A minibinder against the FAD assembly factor SdhE

A tyrosine on the FAD assembly factor SdhE from Anaplasmataceae lies at the centre of the site considered here, with two leucines and a phenylalanine nearby and polar side chains around them. A 65-residue minibinder is set against this surface and altered step by step, each variant being compared with the baseline, the best design up to that point. All the structures are generated by a model, and the effects on binding are predicted from those interfaces, not measured.

The target sequence is MNELLVKRKKLLYRSLHRGCKEMDIILGNFASHYIHLLSSEDIDKYETIVSTNDHQLYKYIIGQDPIPQYLDNSIMKNIISFNESLVRSKLLA

The starting binder sequence is SEEEEEDLYNLYEASHRIQEALKENPSKEAKEKALKKAEKLAKKAMDKGQAEIFLELFRRFIEEQ

The two are predicted to dock like this:
């Protein structure tokens, strides 16, 4: 069964098709770089994050609101670090 | 850029080949060699922060294999 492959494809699609432009950029680029490299454990962490509504998630990523415990994992830290790099790249360009 | 796209392609191709090779030889030595190769390619294809994320994820990915 290609359960993991199907999950990766669904998560990539969900990452690229968010409800707002900022989240499309952040999650879409993150998934485009890394989705095929996520272990099964990391996929579960990412799925939980992607299932969070954009308004709340954006606030967590930019540090406006504290990250709730159920989202406070290594993948969330990777997304925050990735966004900092993405923002830095746009400013330098 | 065309060069950046080629470097990313090479990185993902190498990652796939490493994954396949580790199925046959999942030794500690083979995994260490794989990580060093992946590190070199990632640093060429990505900025430092992105490469660090790649390697963190890749390490867990190959350990799961």
């Amino acid at each position: 069964m290609n359960e993991l492959l199907v999950k990766r494809k669904k998560l990539l699609y969900r990452s690229l098709h968010r409800g707002c432009k900022e989240m499309d950029i952040i999650l879409g680029n993150f998934a485009s770089h890394y989705i095929h490299l996520l272990s099964s454990e990391d996929i579960d962490k990412y799925e939980t994050i992607v299932s969070t509504n954009d308004h709340q998630l954006y606030k967590y990523i930019i540090g406006q609101d504290p990250i709730p415990q159920y989202l406070d994992n290594s993948i969330m830290k990777n997304i925050i670090s990735f966004n900092e790099s993405l923002v830095r790249s746009k400013l330098l360009a | 850029s065309e060069e950046e796209e080629e470097d990313l392609y090479n990185l993902y191709e190498a990652s796939h080949r490493i994954q396949e090779a580790l199925k046959e030889n999942p030794s500690k030595e083979a995994k260490e060699k794989a990580l060093k190769k992946a590190e070199k390619l990632a640093k060429k294809a990505m900025d430092k922060g992105q490469a660090e994320i790649f390697l963190e994820l890749f390490r867990r990915f190959i350990e799961e294999q």

The central tyrosine is the target's Tyr34, and the binder meets it with its third helix. Binder residues Ile53, Phe54 and Leu57 gather around it, while Phe61 rests on the target's Leu37. Further out, the binder's Glu56 hydrogen-bonds to target Asn78, its Arg60 forms a salt bridge with target Asp42, and its Glu64 hydrogen-bonds to target Ser40.

The first step puts isoleucine in place of Gln19, a residue of the binder's first helix with no steady target contact. The variant is predicted to bind better and becomes the baseline. Ile19 makes no steady contact either, but the binder's Phe61 now reaches target Leu38, and its Glu64 bonds to the backbone of target Glu41. The benefit may be indirect, through a small shift in how the binder sits.

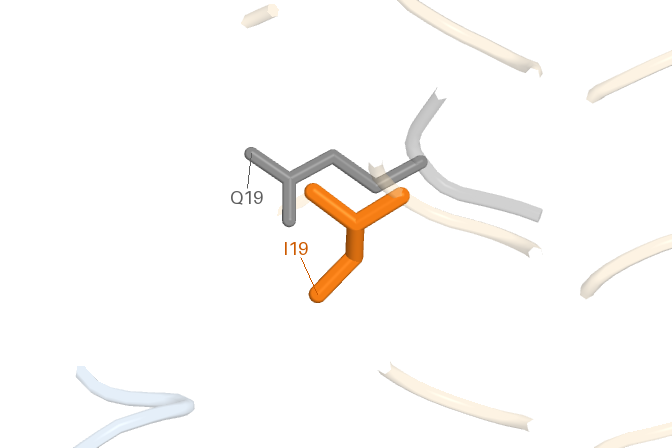
Isoleucine (orange) in place of Gln19 (gray), with no target residue near enough to appear in the blue used for the target in close-ups. The close-ups each come from a single predicted structure, whose polar contacts are dashed; only those that persist from model to model count as bonds in the text.

The second step combines lysine in place of Ile53 with tyrosine in place of Phe61. The isoleucine lies against target Tyr34, Asn78, Ser81 and Phe82, and the phenylalanine against Leu37 and Leu38. This design comes out far behind in the prediction. It cannot be placed on the target with confidence. Burying a charge between two aromatic rings is a plausible cause, although the two changes are not tested separately.

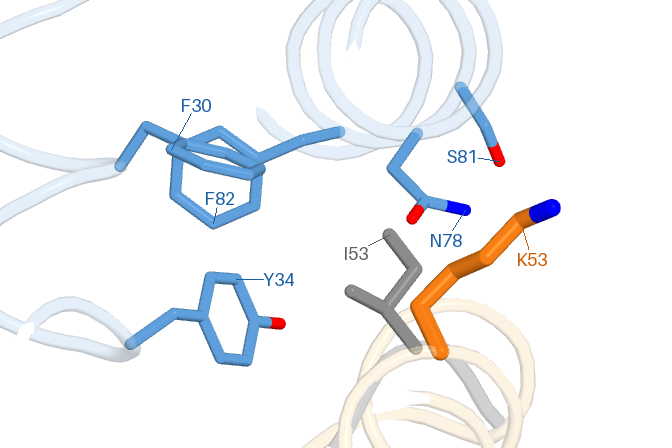
Lysine in place of Ile53, laid onto the earlier pose among target Phe30, Tyr34, Asn78, Ser81 and Phe82.

Next come phenylalanine in place of His16, which has no steady contact from the first helix, and tryptophan in place of Phe61, which covers the two target leucines. The result is expected to be a much weaker binder. Phe16 only grazes target His36, and Trp61 keeps Leu37 but loses Leu38. The binder's Met46 and Phe54 also part from target His33 and Tyr34 respectively, and its Arg60 approaches the like charge of target Lys45, suggesting that the larger rings unsettle the wider fit.

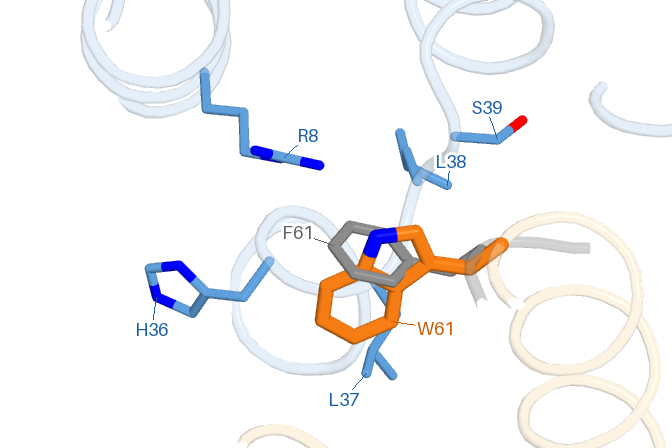
Tryptophan in place of Phe61, with target Arg8, His36, Leu37, Leu38 and Ser39.

The fourth step takes tryptophan in place of Phe61 alone, at the same position over target Leu37 and Leu38. It is predicted to diminish binding. Trp61 touches Leu37 and Ser39, and although some contacts form around target His33, His36 and Leu37, the binder's Gln50 leaves target Phe82 and its Phe54 leaves Tyr34. In this setting the bulkier ring seems to cost central packing.

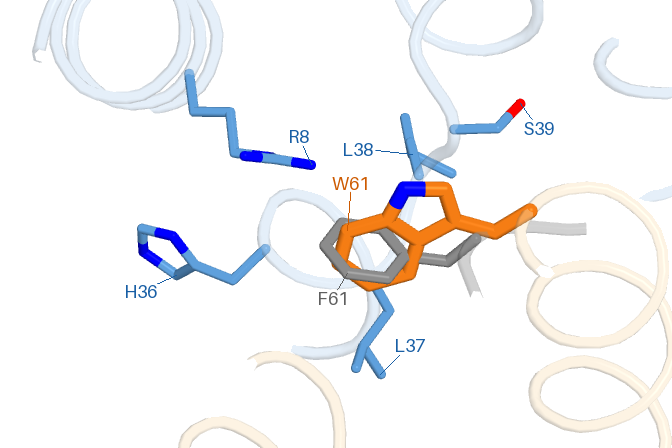
Tryptophan in place of Phe61 as a single change, beside target Arg8 and His36 through Ser39.

The fifth step brings serine in place of Tyr12, tryptophan in place of Ile53 and threonine in place of Phe61. Tyr12 leans on target His33 and bonds to its backbone, while the other two cover the target's Tyr34 region and leucine pair. The variant is a far poorer predicted binder. It adopts a different pose, with Ser12 at target Ser32 and His36 and no steady contact for Trp53 or Thr61. Reshaping three packing residues at once probably destroys the original fit.

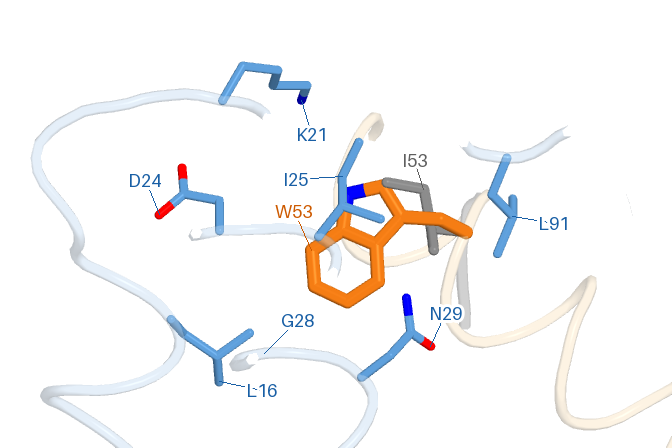
Tryptophan in place of Ile53, with the old binder laid onto the new pose near target Leu16, Lys21, Asp24, Ile25 and Asn29.

In the sixth step, proline in place of Asp47 accompanies tryptophan in place of Phe61. Asp47 sits in the loop before the third helix and hydrogen-bonds to target Ser85, across the site from the leucines under Phe61. The pair is predicted to bind worse. Pro47 only brushes target Ser85 and Ser89, and Trp61 again holds Leu37 without Leu38. The tryptophan could account for the loss, given its effect alone.

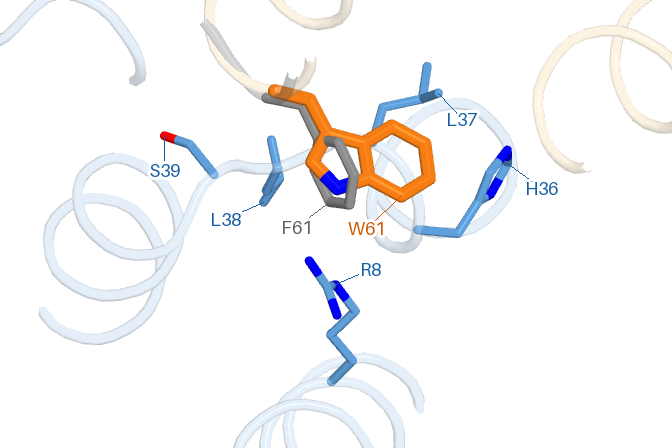
Tryptophan in place of Phe61 in the Pro47 variant, with target Arg8, His36, Leu37, Leu38 and Ser39.

The seventh step again puts proline in place of Asp47, the partner of target Ser85, now with lysine in place of Glu63, which has no steady contact. This design comes out ahead, and both changes join Ile19 in the baseline. Pro47 makes only glancing contact and Lys63 nothing steady, but the binder's Gln50 takes over the hydrogen bond to Ser85. Proline may stiffen the loop, and a less negative binder may suit the site's acidic edge, but neither change can be credited alone.

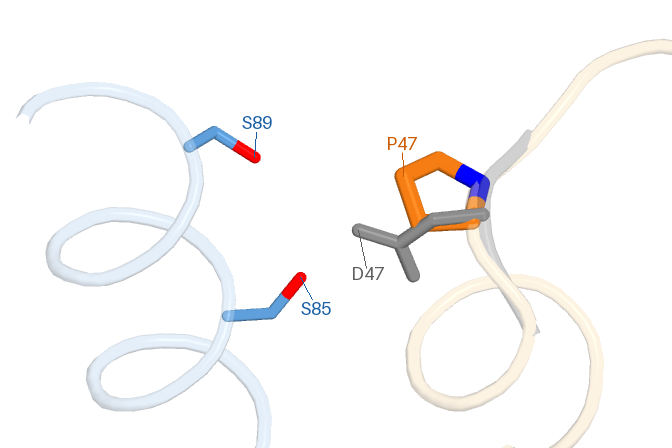
Proline in place of Asp47, near target Ser85 and Ser89.

Alanine in place of Leu57 follows, at a position in the middle of the third helix that touches target Tyr34 and Leu38. Predicted binding is far worse, and no reliable pose emerges. A methyl group presumably cannot fill the space between these two hydrophobic residues, which marks the leucine as a likely anchor.

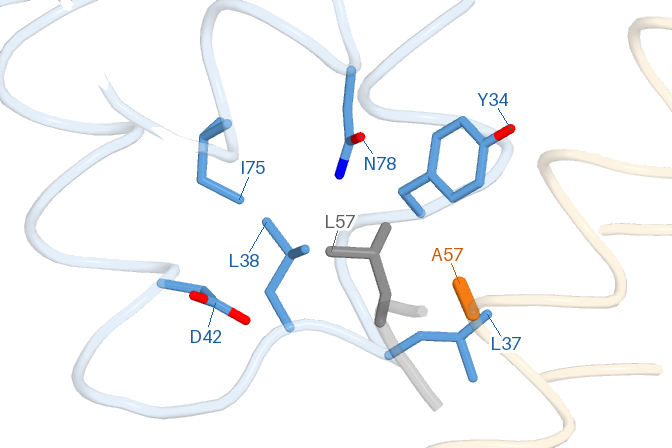
Alanine in place of Leu57, with target Tyr34, Leu37, Leu38, Asp42, Ile75 and Asn78.

The ninth step puts tryptophan in place of Phe61 on the updated baseline, where phenylalanine still spans target Leu37 and Leu38. The variant is expected to be a weaker binder. Trp61 retains only Leu37. The binder's Arg60 gains a hydrogen bond to target Asn78, but its Glu64 sits near the like charge of target Glu41, and that repulsion may add to the lost packing.

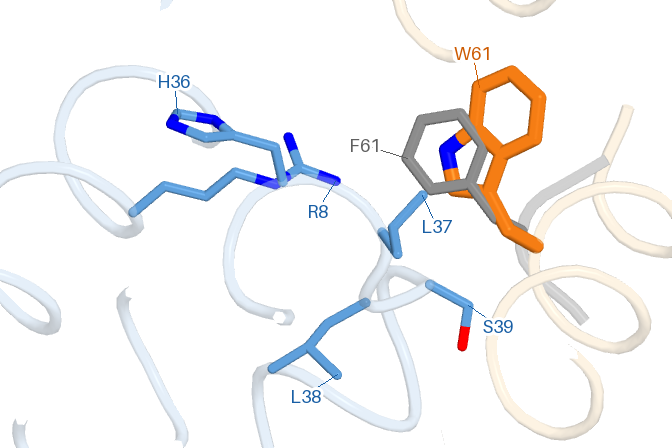
Tryptophan in place of Phe61 on the baseline carrying Pro47 and Lys63, beside target Arg8 and His36 through Ser39.

The tenth step is arginine in place of Gln50. Near the start of the third helix, the glutamine touches target Phe82 and Ser85, bonds to Ser85, and uses its backbone to bond to Tyr34. The change comes out behind in the prediction. Arg50 keeps these contacts and adds hydrogen bonds to target Ser89 and the Ser85 backbone, so the contacts do not explain the result. One possibility is the cost of drawing a charged group partly out of water.

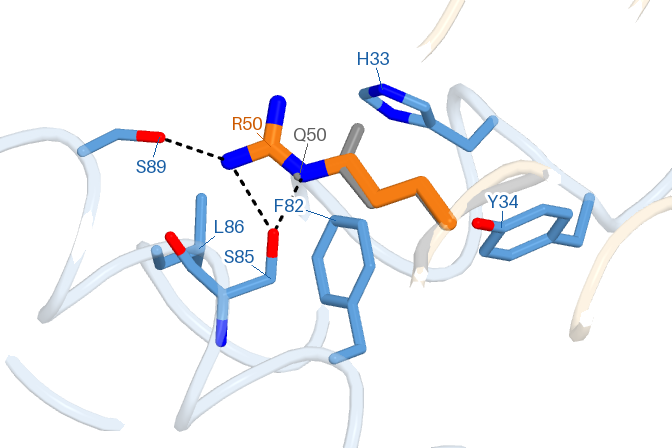
Arginine in place of Gln50, with target His33, Tyr34, Phe82, Ser85, Leu86 and Ser89.

The eleventh step joins leucine in place of Ala38, phenylalanine in place of Gln50 and tryptophan in place of Phe61. Ala38, in the second helix, has no steady contact; Gln50 meets target Phe82 and Ser85, and Phe61 the leucine pair. Together they are predicted to boost binding, and all three enter the baseline. Phe50 keeps the backbone bond to target Tyr34 and nestles among His33, Phe82, Ser85 and Leu86. Trp61 lies on target Leu37 and Ser39, while the binder's Leu38 has no steady contact.

Elsewhere, the binder's Ser15 and Ile19 engage target His36 and its Leu57 reaches Leu37, though its Ile53 loses Asn78. An aromatic ring in the largely hydrophobic patch at position 50 is an attractive explanation, but no variant isolates it. Tryptophan at 61, unfavorable alone, may be either helpful or merely tolerated in this company.

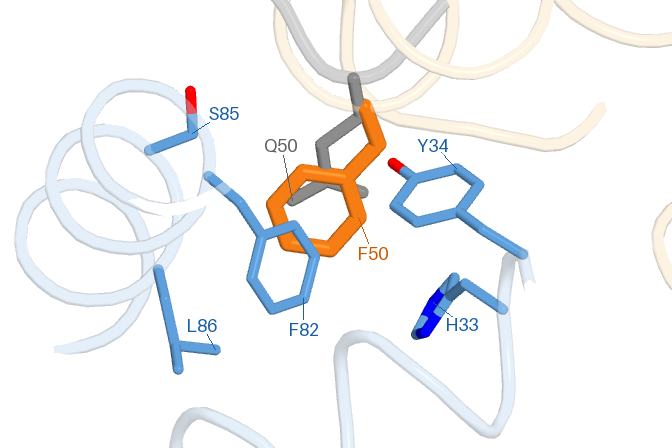
Phenylalanine in place of Gln50, with target His33, Tyr34, Phe82, Ser85 and Leu86.

The twelfth step puts methionine in place of Phe50, within that same patch, and alanine in place of Ile62, which has no steady contact. Predicted binding is about the same, so the baseline stays. Met50 keeps target Phe82, Ser85 and Leu86. Both it and the binder's Met46 lack contact with His33, while Ile53 regains target Asn78. A flexible hydrophobic side chain appears to serve about as well as a ring here.

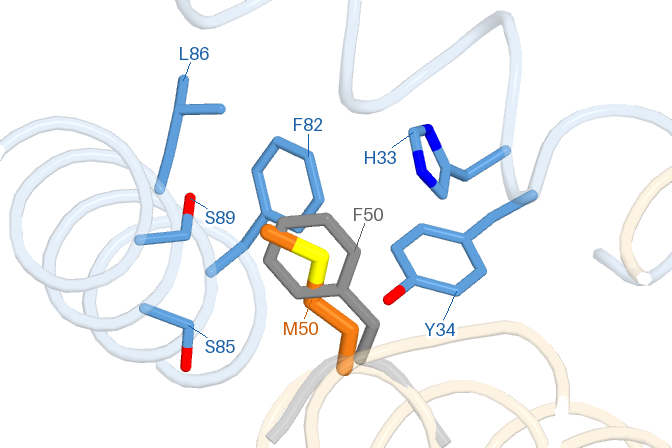
Methionine in place of Phe50, with target His33, Tyr34, Phe82, Ser85, Leu86 and Ser89.

Three neighbors change next, with glutamine in place of Glu56 and valine in place of both Leu57 and Phe58. Glu56 bonds to target Asn78, Leu57 touches Tyr34 and both leucines, and Phe58 rests on Leu37. The design is a much poorer predicted binder. It moves to another pose, with Val57 against target Glu84, Val87 and Arg88 and the other two new residues scarcely in contact. Lost bulk at 57 is a likely contributor, in keeping with the alanine result.

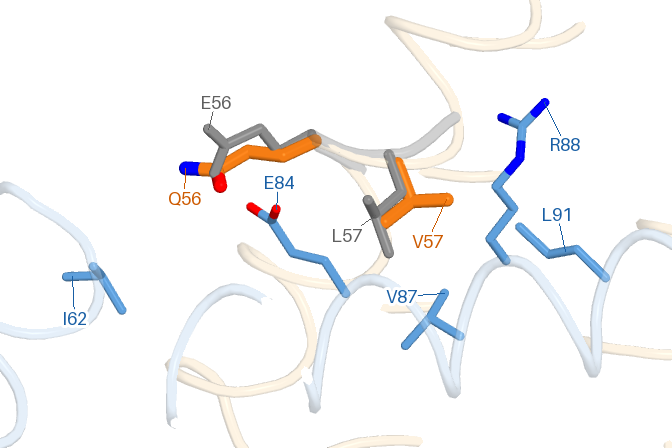
Valine in place of Leu57 and glutamine in place of Glu56, with the old binder laid onto the new pose near target Ile62, Glu84, Val87, Arg88 and Leu91.

The fourteenth step has threonine in place of His16, leucine in place of Phe54 and phenylalanine in place of Leu57. His16 by now rests on target His36, and the other two share Tyr34 and Leu37. The variant falls far behind in the prediction, without a dependable pose. Positions 54 and 57 have simply exchanged side chains, so shape may matter beyond total hydrophobicity, though the change at 16 could also contribute.

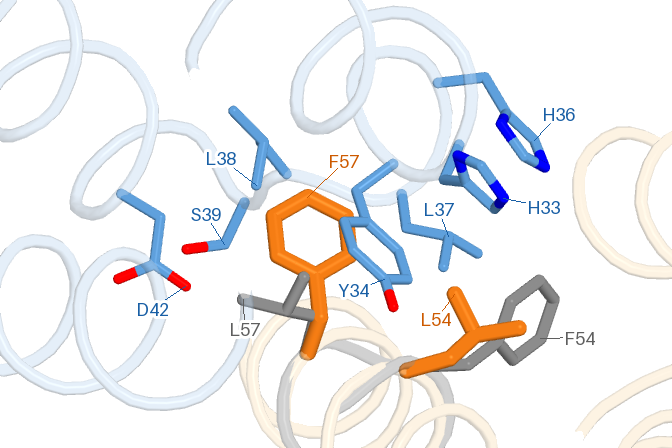
Phenylalanine in place of Leu57 and leucine in place of Phe54, laid onto the earlier pose by target His33, Tyr34, His36, Leu37 and Leu38.

Threonine in place of Ile18 then alters a first-helix residue with no steady target contact. The prediction is essentially unchanged, and the baseline keeps isoleucine. Thr18 also stays clear of the target, which probably explains the tolerance.

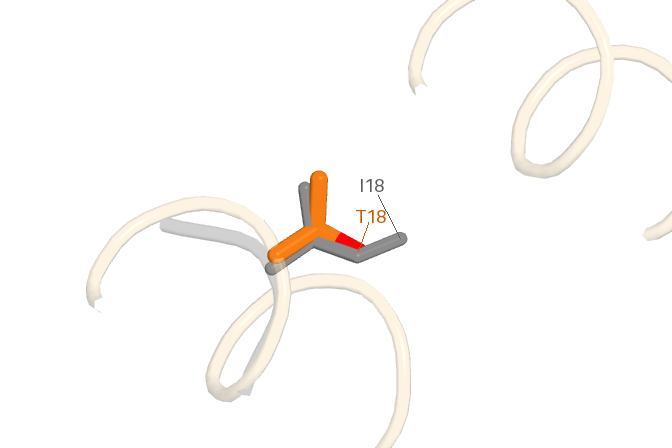
Threonine in place of Ile18, with no target residue close enough to be drawn.

The sixteenth step introduces tyrosine in place of Gly49, tyrosine in place of Arg60 and histidine in place of Trp61. Gly49 skims target Ser85, Arg60 pairs with Asp42 and bonds to Asn78, and Trp61 covers Leu37 and Ser39. The variant is predicted to bind far worse. Its position on the target is uncertain. Loss of the salt bridge, crowding at 49 and a more polar ring at 61 are all possible causes.

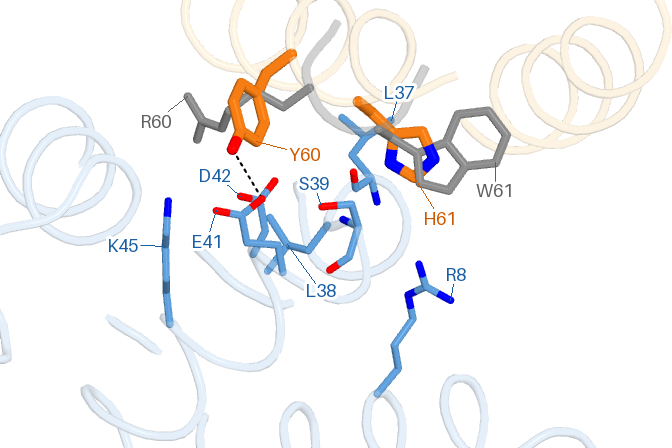
Histidine in place of Trp61 and tyrosine in place of Arg60, with target Leu37, Leu38, Ser39, Glu41, Asp42 and Lys45.

The seventeenth step puts serine in place of Phe54, whose ring lies against target Tyr34 and Leu37. The result is expected to be a far weaker binder. Ser54 hardly reaches either residue, and the binder's Tyr12 and Leu57 lose their packing against target His33 and Leu37 respectively. The ring thus seems both to cover hydrophobic surface and to support neighboring contacts.

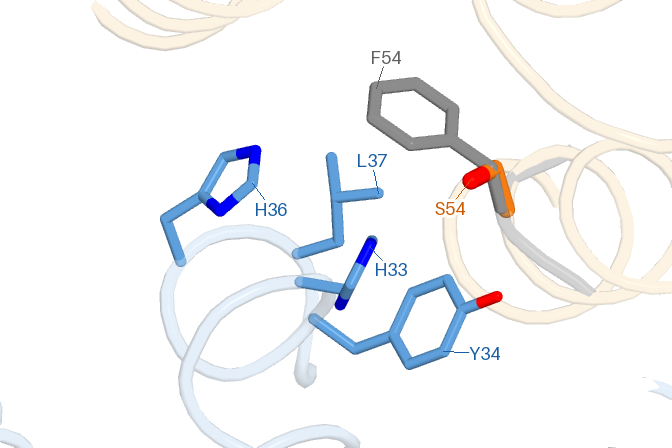
Serine in place of Phe54, with target His33, Tyr34, His36 and Leu37.

The best design overall comes from the eleventh step and differs from the start by Ile19, Leu38, Pro47, Phe50, Trp61 and Lys63. It is predicted to bind far better than the starting design, and its interface is modelled with confidence.

The final binder sequence is SEEEEEDLYNLYEASHRIIEALKENPSKEAKEKALKKLEKLAKKAMPKGFAEIFLELFRRWIKEQ

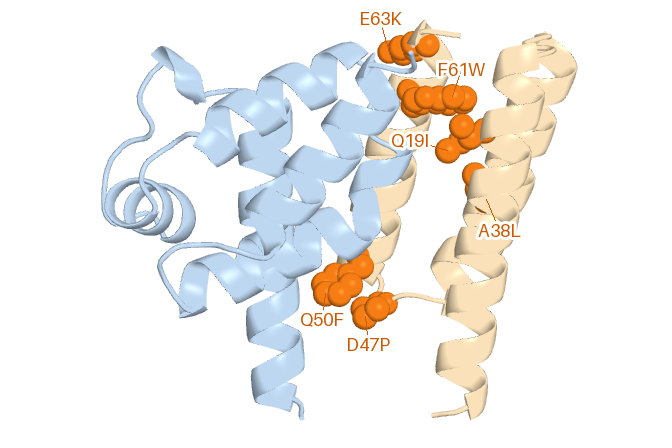
The final complex, with the target pale blue, the binder pale orange and the side chains that differ from the start as orange spheres.

The predictions favor a binder that lays a closely fitted hydrophobic helix face across the target's Tyr34, Leu37, Leu38 and Phe82. Binder residues Phe54 and Leu57 have the clearest support, since replacing either alone with a small residue sharply diminishes predicted binding. Ile53 probably belongs with them, although it changes only in combination. Position 50 appears to suit phenylalanine or methionine, while arginine fares worse than glutamine despite extra hydrogen bonds. Position 61 suits a large hydrophobic ring, with phenylalanine preferred in direct comparisons and tryptophan accepted alongside Phe50 and the binder's Leu38.

Around this core, the favored design keeps Arg60 against target Asp42, Glu56 at Asn78 and Glu64 at Ser40, and its first helix rests on target His33 and His36. The predictions argue against shrinking or exchanging the central hydrophobic residues, and against placing positive charge beside the target's Phe82.